The target was a YqaI-like protein, and the binder was a helical miniprotein of 75 residues.

Target sequence: MAIDLEHPVVTAIRRYGYPDPEPEPFGDDFFGNEVYPGDTILVLDDEFFLKDELSEDAIAILEHFGAVEITAK

Starting binder sequence: NEAVRMLDALLDQAFRELEQRPVPRRVRRDAERNLHVLRVALRAARRAGRPPTRDEVRFIQFLANKVIRALRAAS

This is the structural model for those sequences.
Amino acid sequence: MAIDLEHPVVTAIRRYGYPDPEPEPFGDDFFGNEVYPGDTILVLDDEFFLKDELSEDAIAILEHFGAVEITAK
Amino acid sequence: NEAVRMLDALLDQAFRELEQRPVPRRVRRDAERNLHVLRVALRAARRAGRPPTRDEVRFIQFLANKVIRALRAAS
Repeated sequence: MAIDLEHPVVTAIRRYGYPDPEPEPFGDDFFGNEVYPGDTILVLDDEFFLKDELSEDAIAILEHFGAVEITAK
Repeated sequence: NEAVRMLDALLDQAFRELEQRPVPRRVRRDAERNLHVLRVALRAARRAGRPPTRDEVRFIQFLANKVIRALRAAS
């Protein structure tokens, strides 16, 4: 039941005077959507889905079968 | 398991309808996503090692048939 929530390499983003660094992605969901920390995902079995990219029917399917809603970190 | 085989066959039928019917791009995308989610749900139920409940069977049947009807209406 482990989802890898950390990247093995934190690229040392060198500061060159930028006001803000770009956020690092959490990963890609089942459909290939890029997921960032703070996004809401649904997790079922070994798959996860970006909730904002799902139809109401798809959300209902996942929840009926026991998907867990979490915030990506 | 007899219920799982029936649901697999229904999903296979739905994917064939999706592949064969000329539908607008948005309709195809929505149908494809719903069918893949149903397939993941059925896989999860199969891995649980128990036959799916009557409610689970009806839910997959209802939504798979809803997708098929939408494809037929749009093509």

The site on the target had a hydrophobic centre, formed by F30 and F31 from a loop, L44 and F49 from strands, and the helical residues I61, L62 and F65. Acidic side chains bordered it: D45, D46 and E47 in one group, E53 and D57 in another. The binder faced this surface with its second and third helices.

Every structure and every effect on binding described here was computed by a prediction model, and none was measured. Each mutant was compared with its parent, the best design up to that point.

## E56V

Binder E56, in helix 3, rested against target F65. Replacing it with valine was predicted to weaken binding greatly. The mutant could not be placed on the target with confidence, so no new contacts could be read. Valine branches at its β-carbon and is a poorer helix former than glutamate, which may have contributed.

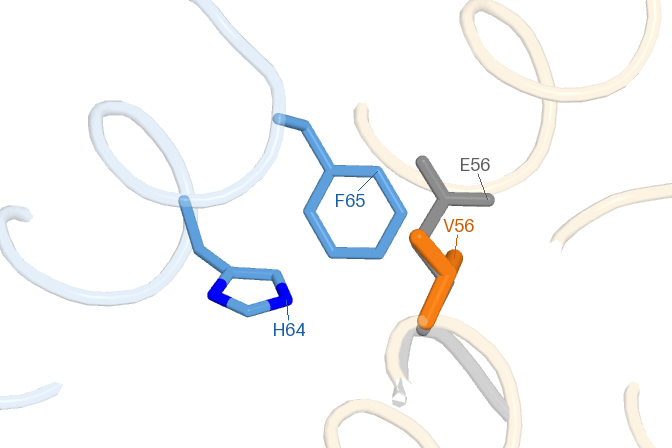
E56V overlaid on the parent's pose, with the old side chain in gray, the new one in orange, and target H64 and F65 in blue. The close-ups each come from a single predicted structure, whose polar contacts are dashed; some don't hold up in repeat predictions, and the text doesn't count them.

## H36F

In helix 2, binder H36 lay against target F30 and F31. With phenylalanine in its place, the modelled interface was essentially unchanged, and the parent was kept. The new ring touched the same aromatic residues, which suggested that histidine already supplied the flat surface this loop could use.

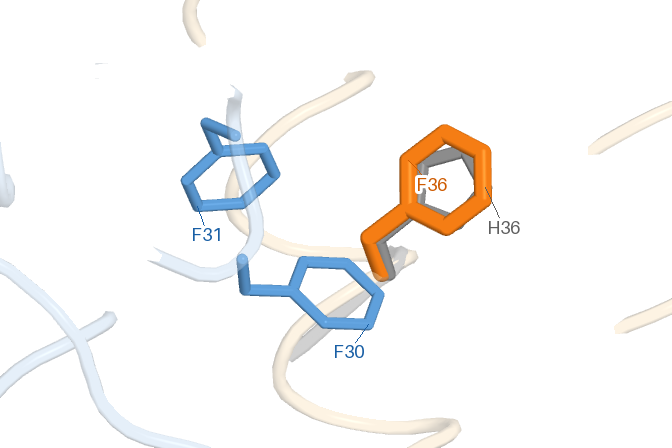
H36F beside target F30 and F31.

## E56W

This mutation put tryptophan at binder position 56, where glutamate had touched target F65. The modelled interface deteriorated. Tryptophan still reached F65, while packing against target D45 passed from binder R47 to A44. These small shifts did not explain the loss, but a large aromatic side chain beside F65 evidently brought no net benefit.

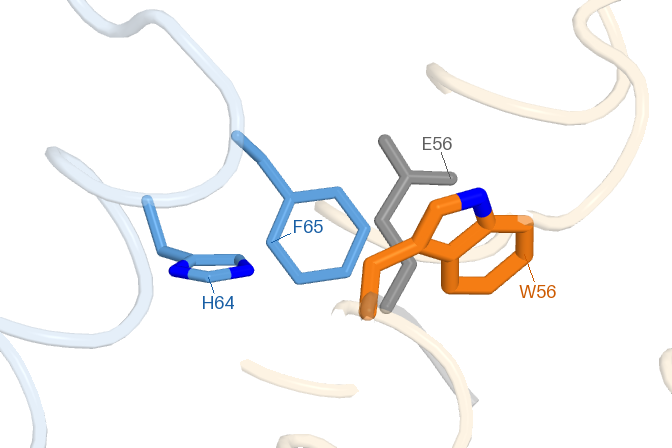
E56W with target H64 and F65.

## R43E/R47K

Two arginines in binder helix 2 were changed together. R43 had formed salt bridges with target D45 and E47, and R47 with D45 and D46. Predicted binding weakened sharply. K47 preserved the salt bridges at its position, whereas E43 made no lasting contact. Placing a negative charge beside an acidic patch was the likelier cause, although neither mutation was tested alone.

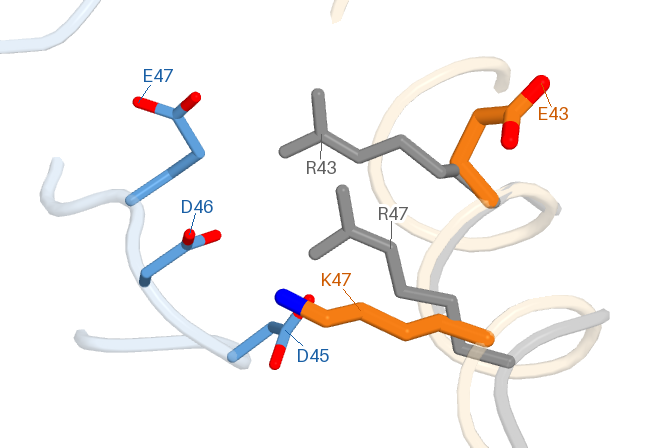
R43E and R47K with target D45, D46 and E47.

## E32S/A44L

Both mutations lay in binder helix 2, where E32 had no consistent partner on the target and A44 touched the target's own L44. The modelled interface improved, and this mutant became the parent.

S32 remained out of contact, but the new leucine packed against target L44 and D45. Binder N34 and R43 also gained hydrogen bonds to the target backbone, at A58 and D45 respectively. The larger side chain probably filled space that alanine had left open, though a contribution from E32S could not be excluded.

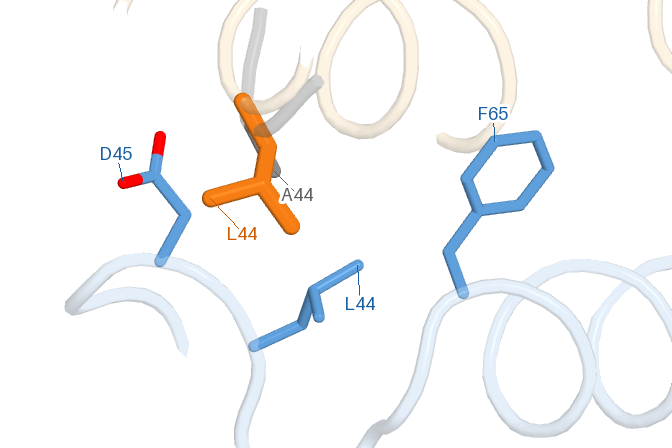
Binder mutation A44L with target L44, D45 and F65.

## F59A

Binder F59, in helix 3, spread its ring across target I61, H64 and F65. Cutting it back to alanine was predicted to weaken binding. The remaining methyl group only grazed I61 and H64, and binder H36 and V37 both lost contact with target F31. The ring seemed to cover the target helix and to help seat the rest of the binder.

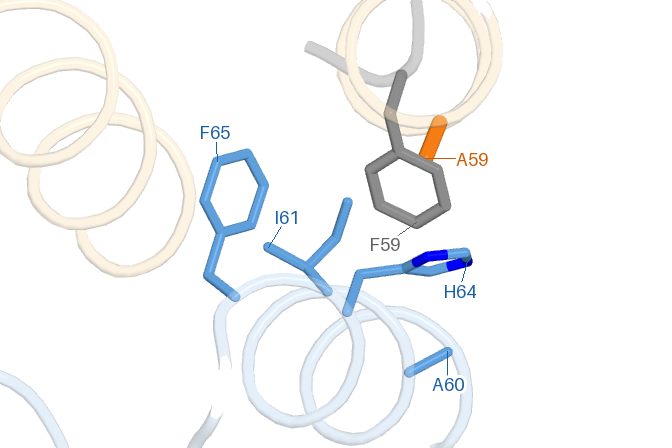
F59A with target A60, I61, H64 and F65.

## A41G

Glycine replaced binder A41, a helix 2 residue in contact with target F65. Predicted binding stayed about level, so alanine was retained. G41 hardly reached F65, and binder R43 lost its hydrogen bond to the backbone of target D45, while binder V37 gained contact with target A58. The alanine methyl group apparently added little overall.

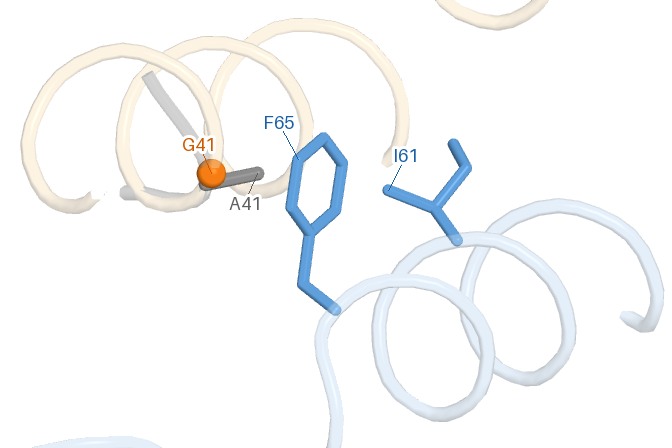
A41G near target I61 and F65.

## R43S/D55E

In the parent, binder R43 bridged target D45 and E47 and bonded to the D45 backbone, while binder D55, in helix 3, formed a hydrogen bond with target H64. When they became serine and glutamate, the modelled interface deteriorated severely.

S43 had no stable contact with the target, and E55 merely brushed H64. Both mutants lacking R43 had now fared very poorly, which pointed to its salt bridges as important. Each carried a second mutation, however, so this remained an inference.

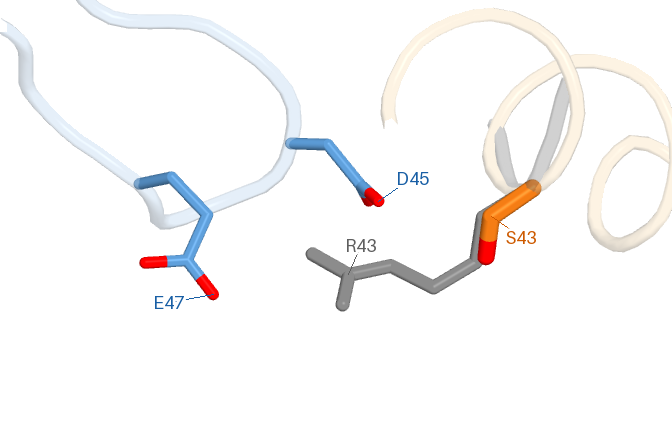
R43S with target D45 and E47.

## I60Y/K66H

These mutations altered binder helix 3, where I60 lay against target F65 and K66 paired with target D57. Together they were predicted to weaken binding. The binder adopted another pose, with Y60 making no regular contact and H66 beside target L44, D45 and F65, hydrogen bonded to D45. The bulk of tyrosine, the lost salt bridge, or both may have disfavored the original arrangement.

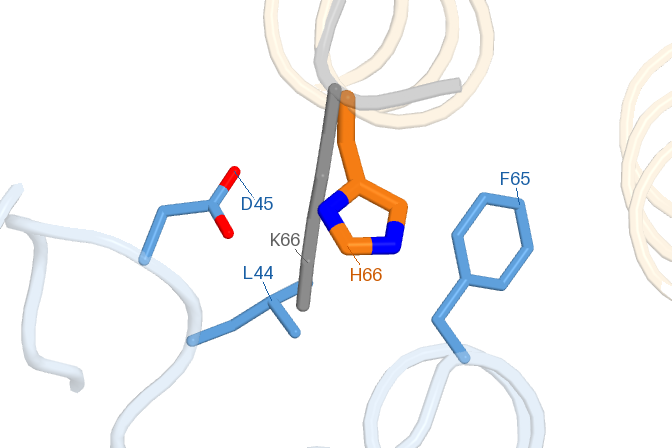
K66H with target L44, D45 and F65, the parent overlaid on the new pose.

## V37Y/D55N

Binder V37 sat in the middle of the site, among target F31, F49, I61 and L62. It became tyrosine, while binder D55, the partner of target H64, became asparagine. The result was a large deterioration of the modelled interface.

The binder settled differently, with Y37 touching only target I61 and N55 lying against target F31. A pocket that fitted valine probably could not hold a long ring with a polar tip, although the share of D55N was unknown.

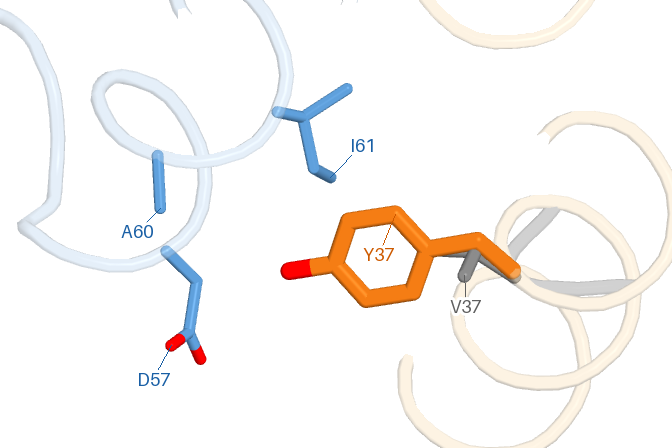
V37Y with target D57, A60 and I61, the parent superimposed on the new pose.

## L63V

Binder L63 extended from helix 3 to target D57 and I61. Shortening it to valine was predicted to weaken binding substantially. V63 kept I61 but no longer reached D57. The hydrogen bond from binder D55 to target H64 also disappeared, as did the contact between binder F59 and target F65. Hydrophobicity alone seemed insufficient here, and leucine's reach or its better fit to a helix may have kept helix 3 in position.

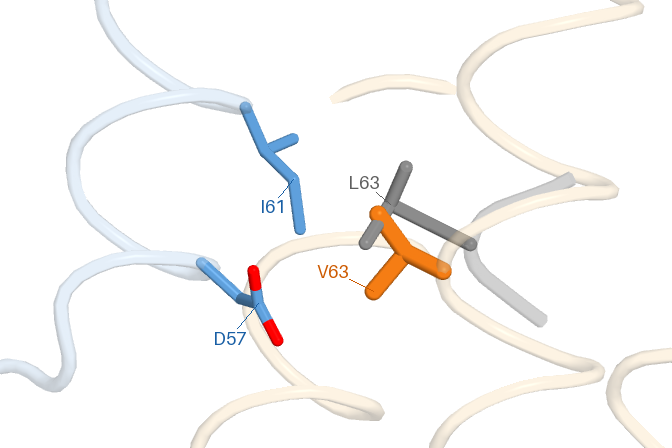
L63V beside target D57 and I61.

## D55S/I60M

Serine replaced binder D55, which had bonded to target H64, and methionine replaced binder I60, which had touched target F65. The modelled interface deteriorated greatly, and no reliable pose emerged. Disturbing the contacts with neighbouring target residues at once may have loosened helix 3, but the effects of the two mutations could not be separated.

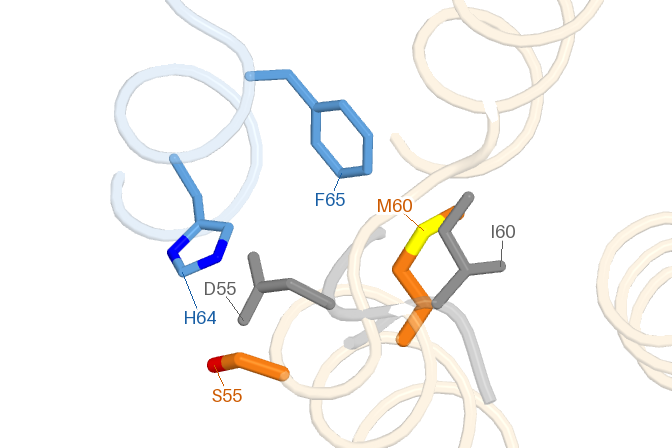
D55S and I60M with target H64 and F65.

## N34L/E56L

Leucine was introduced at two polar binder positions. N34, in helix 2, had formed hydrogen bonds with target S55 and the backbone of A58, and E56 had leaned on target F65. Binding was predicted to be far weaker, and the binder's placement became uncertain. A leucine side chain cannot make asparagine's hydrogen bonds, and other hydrophobic replacements of E56 had already been unfavorable, so either mutation could have been responsible.

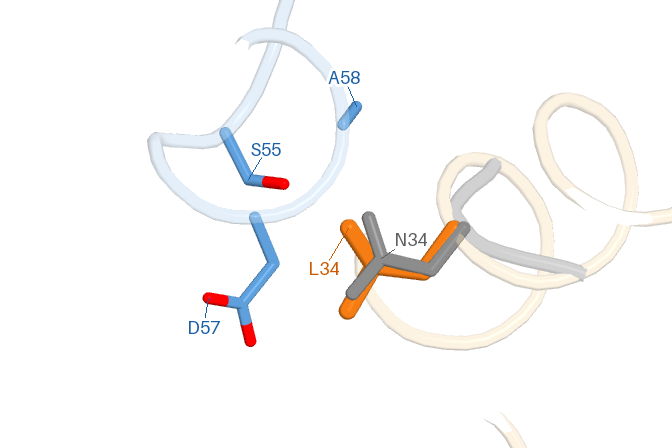
N34L overlaid on the parent's pose, with target S55, D57 and A58.

## L44V

Binder L44, which touched target L44 and D45, was trimmed to valine. This made no appreciable difference to predicted binding, and leucine stayed. Valine reached the same target residues, although binder N34 and R43 lost their hydrogen bonds to the target backbone. The position appeared to accept either aliphatic side chain, and those particular bonds were probably not decisive.

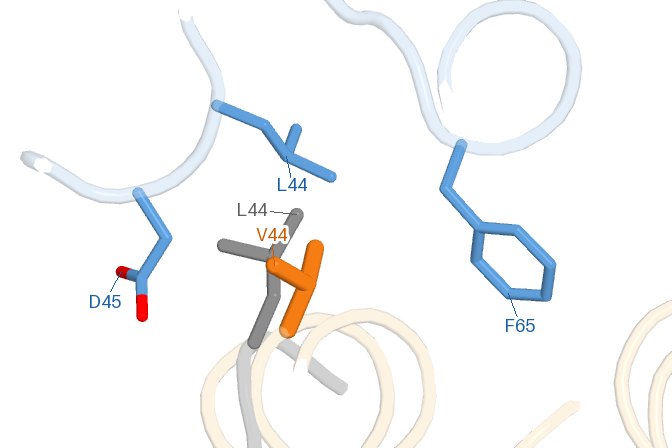
Binder mutation L44V with target L44, D45 and F65.

## R33Q

Binder R33, in helix 2, lay against target F31 and engaged target E53 through a salt bridge and a backbone hydrogen bond. Glutamine in its place was predicted to strengthen binding, and the mutation was carried forward with E32S/A44L.

Q33 gave up the salt bridge, but it packed against target F31 and L54 and bonded to the backbone of both E53 and S55. Nearby, binder R29 added a hydrogen bond to the E53 backbone, and binder D30 came against target S55. The shorter, neutral amide likely fitted this stretch of backbone more closely, while R29 still balanced the charge of E53.

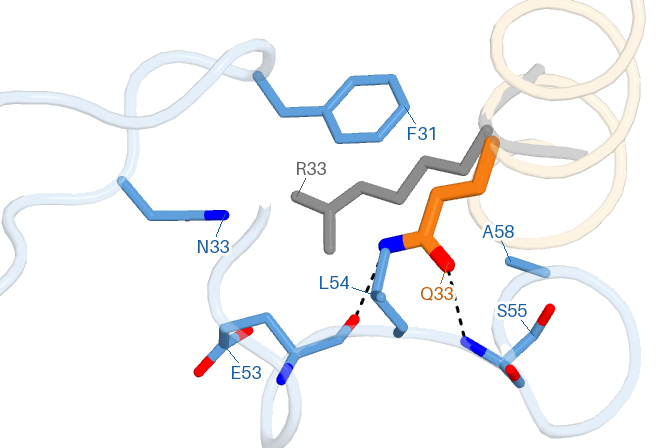
Binder mutation R33Q with target F31, N33, E53, L54, S55 and A58.

## N34M

Binder N34, the hydrogen bonding partner of target S55 and the A58 backbone, was changed to methionine in the new parent. The modelled interface deteriorated drastically, leaving no trustworthy pose to inspect. As a single mutation, this isolated the importance of position 34. A small polar amide was probably needed there, a reading that also fitted N34L/E56L.

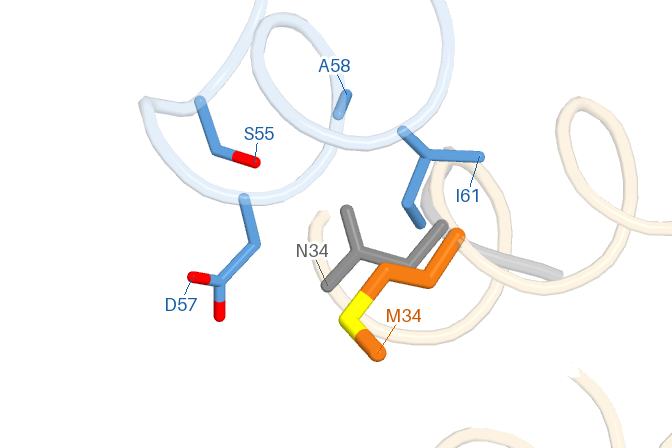
N34M with target S55, D57, A58 and I61.

## V37W/A41I

Two residues of binder helix 2 were enlarged: V37, nestled among target F31, F49, I61 and L62, and A41, next to target F65. The pair was predicted to weaken binding by a wide margin. In the altered pose that resulted, W37 met target H64 and I41 met target I61. As with V37Y/D55N, extra bulk probably kept the helix from lying in the hydrophobic centre, though neither mutation could be blamed alone.

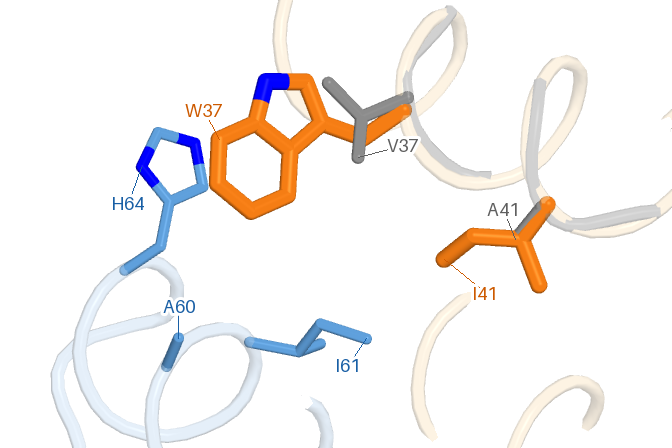
V37W and A41I with target A60, I61 and H64, the parent overlaid on the new pose.

## The best design and what the predictions favored

The best design was E32S/R33Q/A44L. Its interface was modelled with confidence, and it was predicted to bind far more strongly than the starting design.

Final binder sequence: NEAVRMLDALLDQAFRELEQRPVPRRVRRDASQNLHVLRVALRLARRAGRPPTRDEVRFIQFLANKVIRALRAAS

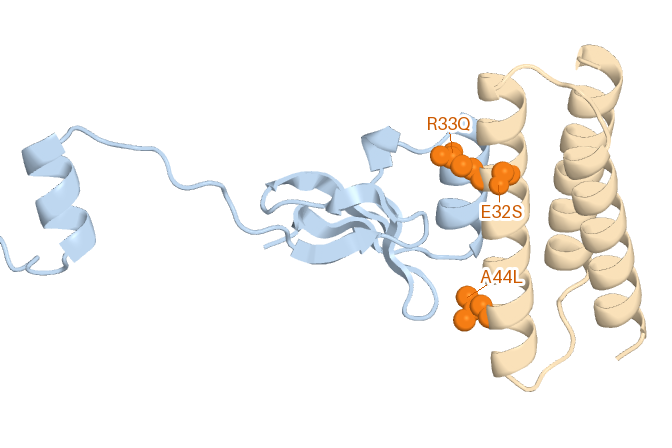
The final complex, with the target in pale blue, the binder in pale orange, and side chains that differ from the start as orange spheres.

The predictions favored a hydrophobic face matched in size to the target's centre. On binder helix 2, this meant compact V37 among target F31, F49, I61 and L62, a small residue at 41, and leucine or valine at 44, with histidine or phenylalanine serving equally at 36. On helix 3, it meant the ring of F59 and the full length of L63 against the target helix around I61. Binder E56 was preferred to valine or tryptophan, despite lying beside target F65.

Around that face, the favored chemistry was polar. Positive side chains at binder positions 43 and 47 met target D45, D46 and E47, while binder R29 and K66 paired with target E53 and D57. The neutral amides of binder Q33 and N34 supplied hydrogen bonds to the target segment from E53 to A58.

Single mutations argued against shortening binder residues 59 or 63 and against making 34 or 56 hydrophobic. Paired mutations argued, less conclusively, against large aromatics at 37, removing the positive charge at 43, and disturbing D55, I60 or K66.